Scientist: The target is a YCII-related domain-containing protein from Nitrobacteraceae: MLTVVRCLYRPGGADARLSIRDVHLEYMIANRNSLEQGGALMDEDGTVKGMFLILRGNRAEVDSLMANEPYTRAGLFEATTIECFDRFVPHADPRFLEKLLIAAREWIAMNLRNTCSRV

The starting minibinder is: GEPTPEEVEKAFDKQYKAVEEYVEKYKKAKSKKEKYAVLIEYHKKMRPAFKKAFKAYRYLEERGKVSPKLAEKKAELMEARKLLGDGF

The two are predicted to dock like this:
């Protein structure tokens, strides 16, 4: 199970995080086995605006991890969204998108385009 | 006037050198308080220059005028900024 977490800093929150960034990074290192992907959200000039994580875990596990996350505990985010995530790319099957395309074409051909008028 | 690839490259080169100088100042700072002061100074001084240069870069990018070399310089600058808190 993968879960996406998107956090946006409140005004001044990105700068404020700098005083506890060491505690935050220690927390990320301690929970590295839960981190599938992660990074900073930023403006086009590279100014940090938020944090984006893809975590290994169900919703309850991710809620617990985020409740203890140092920036969250410090109240630095104005918005946090948490969503279940079904990852298509990358996929263990390098032909996964092609298989989905074939299946979609078959369904459309059978139900919408090629069969609606046949006797 | 409109920005040129050469102007943006020069700006990135200047900013990269400035980032390296702040990294050295950060490393030489002996206390957590002094290190924090370096970071705040860095962000205050550099943010306007970054905004201007990256806006010019985007202008060129939208018009297909960004070479692989210029894109690499942007990426190297972004990587260097991460120690100073322009990152995770």
């Amino acid at each position: 199970m993968l879960t996406v977490v998107r956090c946006l800093y409140r005004p001044g929150g990105a700068d404020a995080r700098l005083s506890i960034r060491d505690v935050h990074l220690e927390y990320m290192i301690a929970n590295r086995n839960s981190l599938e992907q992660g990074g900073a959200l930023m403006d086009e000039d590279g100014t940090v605006k938020g944090m984006f994580l893809i975590l290994r875990g169900n919703r309850a596990e991710v809620d617990s991890l985020m409740a203890n996350e140092p920036y969250t505990r410090a109240g630095l985010f104005e918005a946090t969204t948490i969503e279940c995530f079904d990852r298509f790319v990358p996929h263990a099957d390098p032909r996964f998108l092609e298989k989905l395309l074939i299946a979609a074409r078959e369904w459309i051909a059978m139900n919408l385009r090629n069969t609606c008028s046949r006797v | 006037g409109e920005p040129t690839p050469e102007e943006v490259e020069k700006a990135f080169d200047k900013q990269y050198k400035a980032v390296e100088e702040y990294v050295e100042k950060y490393k030489k700072a002996k206390s957590k308080k002094e290190k924090y002061a370096v970071l705040i100074e860095y962000h205050k001084k550099m943010r306007p220059a970054f905004k201007k240069a990256f806006k010019a870069y985007r202008y060129l990018e939208e018009r297909g005028k960004v070479s692989p070399k210029l894109a690499e310089k942007k990426a190297e600058l972004m990587e260097a900024r991460k120690l100073l808190g322009d990152g995770f």

Colleague: Nothing here is measured; all structures and effects on binding are computed predictions.

Scientist: The first candidate is K17E/E72K, in binder helices 1 and 3, where neither residue keeps contact with the target. Which way does binding move?

Colleague: Nowhere; predicted binding stays flat, and the starting design remains the current lead. Neither new side chain engages the target, which probably explains why the charge reversals are tolerated.

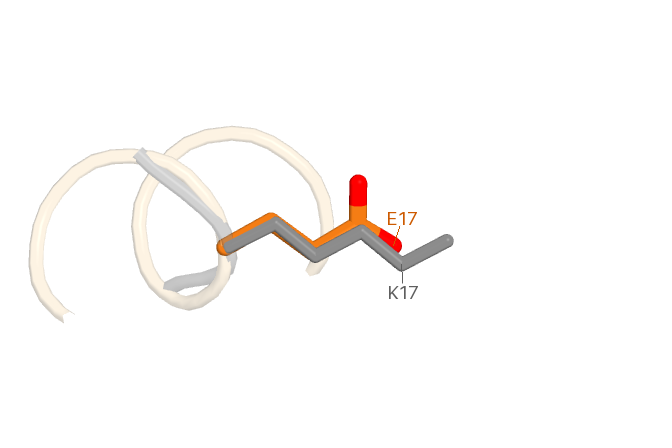
K17E, with the old side chain gray and the new one orange; target residues, blue in these close-ups, are too distant to appear. In every panel, a dashed line is a polar contact in that particular model; some don't hold up in repeat predictions, and the text doesn't count them.

Scientist: Next is R81F/G87L. Binder R81, in helix 3, hydrogen-bonds to the backbone of target D45 and G46 and rests against G46. G87, in the binder's tail loop, makes a backbone hydrogen bond to target R17. A help, a hindrance, or neither?

Colleague: A predicted hindrance. The binder can no longer be placed reliably on the target. Phenylalanine lacks arginine's hydrogen-bond donors and leucine may crowd the tail, but their effects cannot be separated.

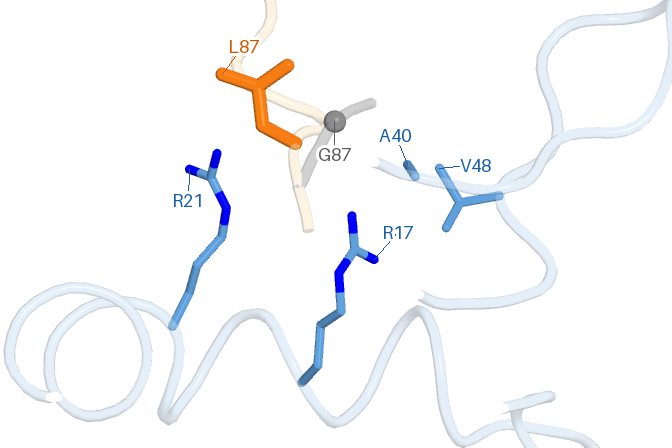
G87L with target R17, R21, A40 and V48.

Scientist: G87Y changes only that glycine bonded to target R17. Does it bind less well than the current lead?

Colleague: Yes, less well in the prediction. Its placement is again too uncertain to read contacts from. The position may need glycine's small size or backbone freedom.

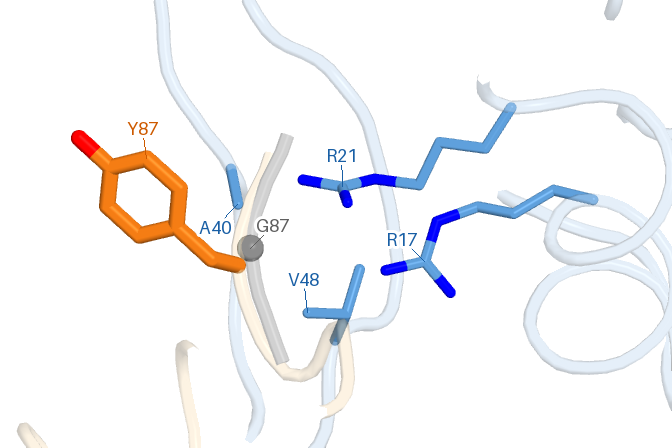
G87Y with target R17, R21, A40 and V48.

Scientist: Binder D86, also in the tail, only grazes target G46 and V48. Is D86N an improvement?

Colleague: Yes, a large predicted improvement, and it becomes the current lead. N86 hydrogen-bonds to the backbone of both residues. Asparagine is about aspartate's size, but its amide can donate hydrogen bonds to backbone carbonyls, which likely explains the gain. Nearby, binder R81 adds a hydrogen bond to target T47, though binder K51 loses its salt bridge with target D45.

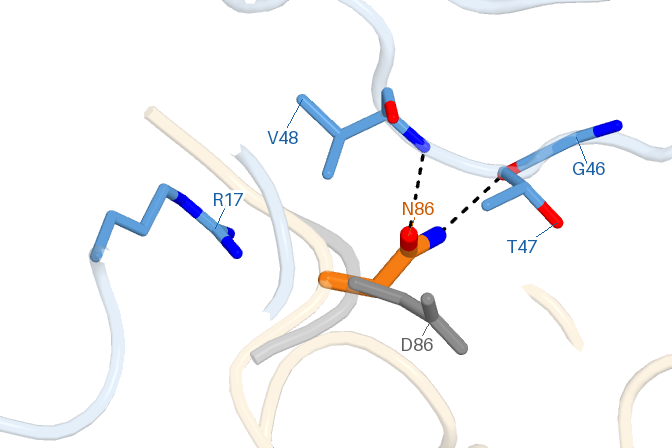
D86N with target R17, G46, T47 and V48.

Scientist: N86V replaces that asparagine, bonded to target G46 and V48, with valine. Which direction does binding move?

Colleague: Sharply downward, by prediction, so N86 stays. Valine merely brushes target R17, G46 and V48. Like aspartate, it has no side-chain donor, which supports the idea that the amide's hydrogen bonds matter.

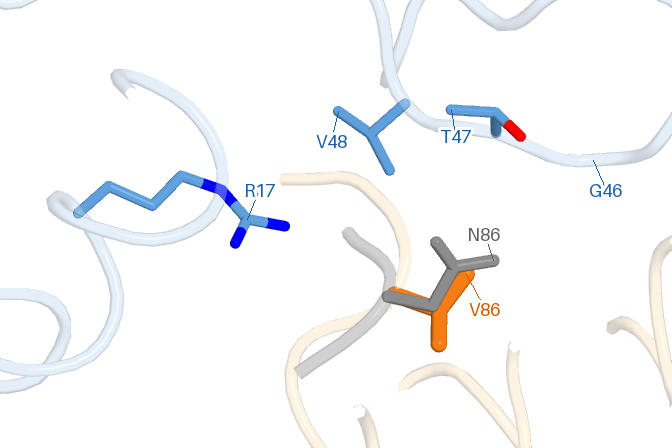
N86V with target R17, G46, T47 and V48.

Scientist: Binder F54, in helix 2, lies against target D45, while binder R81 hydrogen-bonds to target D45, G46 and T47. What is your verdict on F54L/R81M?

Colleague: A hindrance to modelled binding, so both are dropped. L54 still meets target D45, but M81 has no lasting contact, and binder N86 loses its bond to target G46. Losing arginine's donors is a plausible cause, although F54L may contribute.

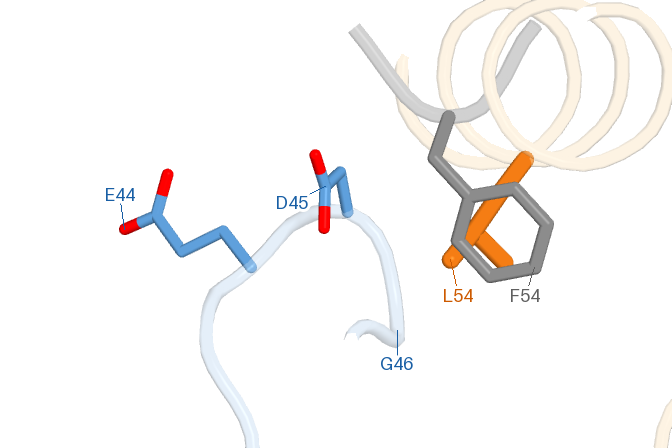
F54L with target E44, D45 and G46.

Scientist: P5E/R63K alters binder helices 1 and 2, at positions with no stable target contact. Does it bind less well than the current lead?

Colleague: No, it is predicted to bind better and takes over as the lead. E5 and K63 also stay off the target, and binder F88 loses its contact with target G38. The contacts do not explain this gain.

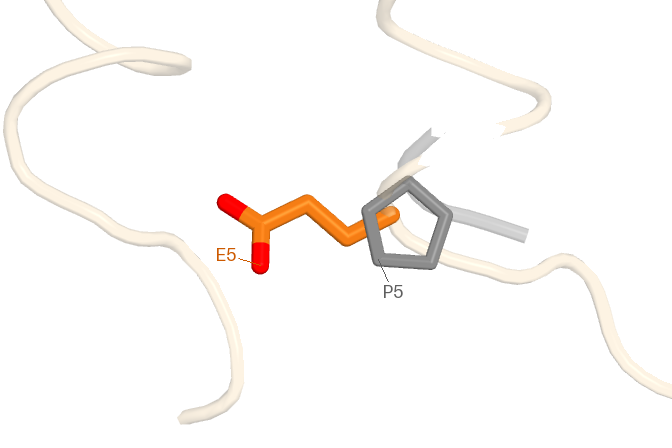
P5E, with no target residue near enough to draw.

Scientist: Binder R58, in helix 2, leans on target E44, hydrogen-bonds to its backbone, and forms salt bridges with E44 and D45. Does R58N improve binding?

Colleague: No; computed binding is about the same, and the lead keeps R58. Asparagine retains only the hydrogen bond to the E44 backbone, suggesting that this bond matters more than the salt bridges.

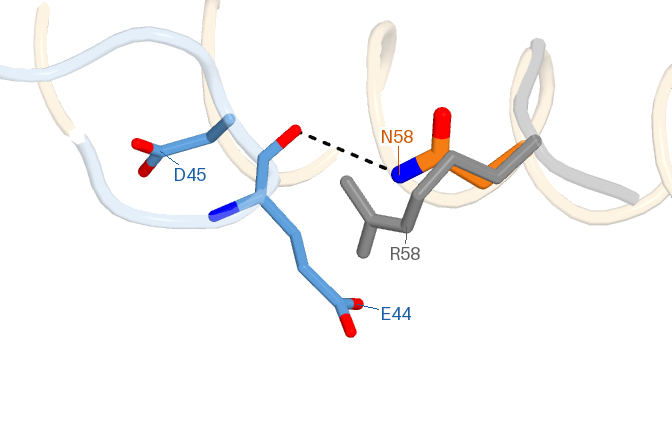
R58N with target E44 and D45.

Scientist: K17E/V19I changes two residues in binder helix 1, neither in regular contact with the target. Where does binding go?

Colleague: Upward, in the prediction, making this the current lead. Neither new residue engages the target, though binder N86 now nestles against target M42. The effect may be indirect. K17E appeared earlier in a neutral pair, but that does not isolate V19I as the cause.

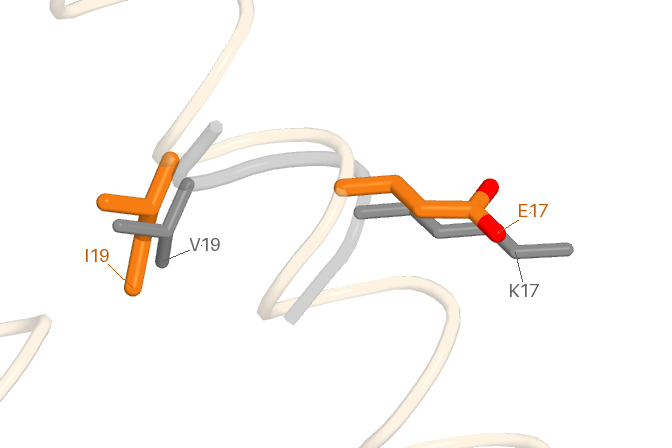
K17E/V19I, with no target residue close enough to show.

Scientist: G85, in the binder's tail, makes a backbone hydrogen bond to target R17. Does G85Y help, hinder, or do neither?

Colleague: It greatly hinders predicted binding. Y85 keeps that bond, touches target A14, D15 and L18, and hydrogen-bonds to D15. However, target D45 loses its salt bridge with binder R58 and its backbone bond with binder R81. The ring may win local contacts by shifting the binder out of a better fit.

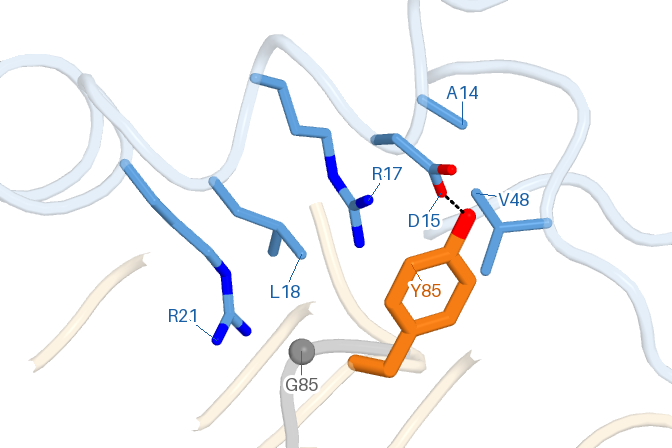
G85Y with target A14, D15, R17, L18, R21 and V48.

Scientist: Now N86H/F88A. Binder N86 contacts target M42 and bonds to the G46 and V48 backbone. F88, ending the tail, sits against target H24, L25, G39, A40 and M51, with its backbone bonded to target R21. Does this candidate bind less well than the current lead?

Colleague: Yes, far less well, as modelled. H86 only skims target R17, G46 and V48, while A88 keeps just the R21 bond. Histidine probably cannot reproduce the amide's geometry, and alanine cannot fill the ring's space. Either loss could dominate.

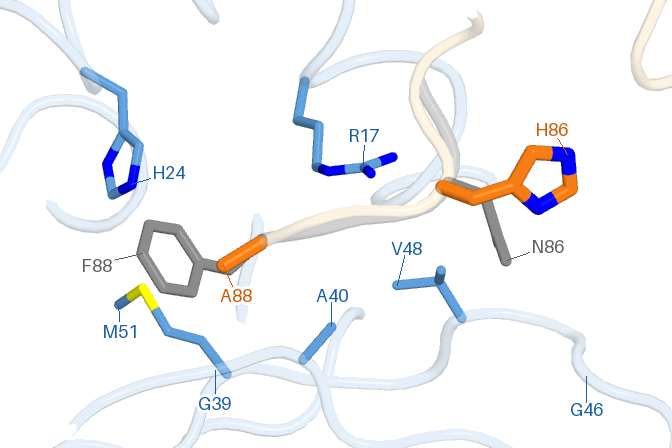
N86H/F88A with target R17, H24, G39, A40, G46, V48 and M51.

Scientist: R58M replaces the binder arginine that pairs with target E44 and D45 and bonds to the E44 backbone. Is that an improvement?

Colleague: No, a predicted regression. Methionine still lies along E44 but makes no polar bonds. Asparagine gave up the salt bridges without evident cost, so the missing backbone hydrogen bond is the likelier problem.

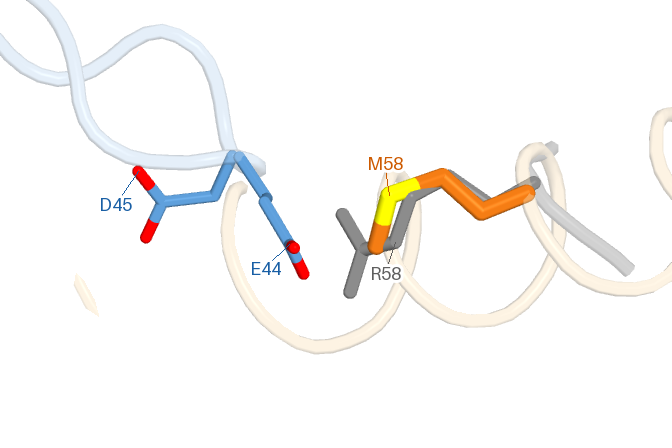
R58M with target E44 and D45.

Scientist: K32Y/R58Y changes that same partner of target E44 and D45, plus binder K32, in helix 2, which forms a salt bridge with target D22. Which way does binding move?

Colleague: Steeply downward, by prediction. Y32 trades the salt bridge for packing and a backbone hydrogen bond at target S19. Y58 keeps the packing and backbone bond at target E44 but loses the salt bridges. The lost D22 pairing may be costly, or tyrosine may fit poorly at either site.

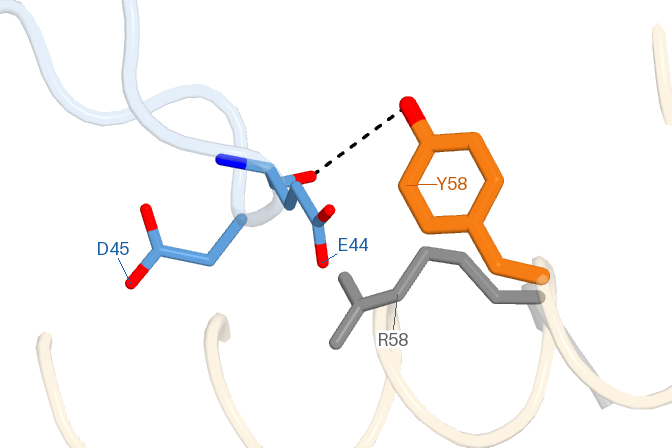
R58Y with target E44 and D45.

Scientist: G85V puts valine at the binder glycine whose backbone bonds to target R17. What is the verdict?

Colleague: A major hindrance to computed binding. The R17 bond survives, but binder R58 loses its salt bridge with target D45, and binder M78 leaves target G46, both as with G85Y. Two quite different side chains faring so poorly suggests that the tail needs glycine's compactness or flexibility here.

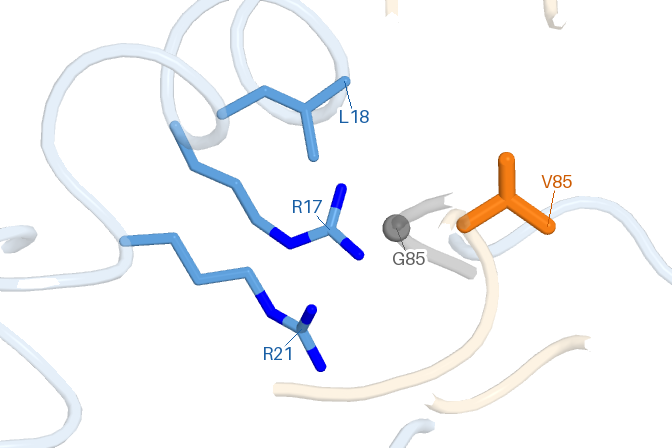
G85V with target R17, L18 and R21.

Scientist: R81H changes only the binder arginine bonded to target T47 and the D45 and G46 backbone. Does it bind less well than the current lead?

Colleague: Yes, it is expected to bind far less well. H81 makes no sustained contact, and binder R58 loses its backbone bond to target E44 and its salt bridge with D45. Histidine is probably too short to replace arginine's donors at this target loop.

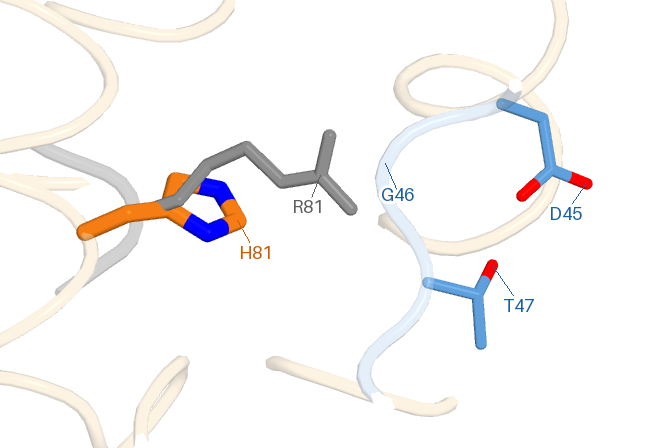
R81H with target D45, G46 and T47.

Scientist: F54N/F88A removes the binder ring resting on target D45 and the one against target H24, L25, G39, A40 and M51. Does it improve binding?

Colleague: No, it is a large predicted regression, with no dependable bound arrangement. Lost packing is a reasonable guess. Both candidates containing F88A fare very poorly, but neither isolates it.

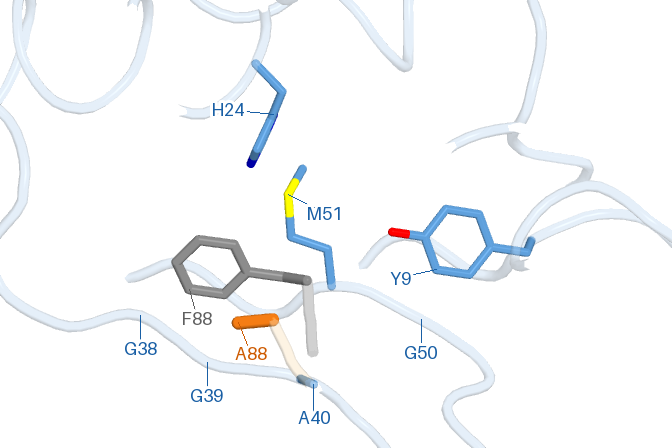
F88A with target Y9, H24, G38, G39, A40, G50 and M51.

Scientist: Which design is best overall?

Colleague: The one carrying P5E/K17E/V19I/R63K/D86N, which has a confidently modelled interface and is predicted to bind far better than the start: GEPTEEEVEKAFDKQYEAIEEYVEKYKKAKSKKEKYAVLIEYHKKMRPAFKKAFKAYRYLEEKGKVSPKLAEKKAELMEARKLLGNGF

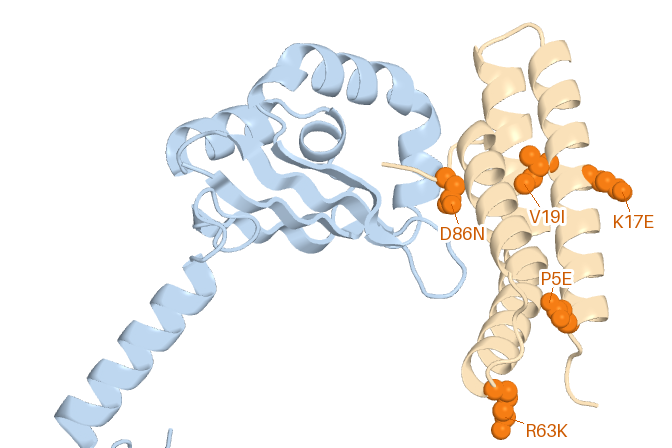
The final complex, with the target pale blue, the binder pale orange and side chains that differ from the start as orange spheres.

Scientist: What does this target want from a binder?

Colleague: The predictions favor hydrogen-bond donors facing the backbone of the target's E44 to V48 loop. On the binder, that means asparagine at 86, arginine at 81, and arginine or asparagine at 58. They also favor glycines at 85 and 87, whose backbones bond to target R17.

Less certainly, since they change only in pairs, they favor keeping binder F88 against the target patch around H24 and M51, F54 against target D45, and K32 opposite target D22. Binder Y36, L39, I40 and R47 meet the target helix around D15 and L18, but their preferences are untested. Substitutions away from the interface can help too, for unclear reasons.

On the binder, the predictions argue against bulk at 85 or 87, aspartate or valine at 86, a shorter side chain at 81, and methionine at 58. They disfavor adding local contacts at the expense of the bonds to that target loop.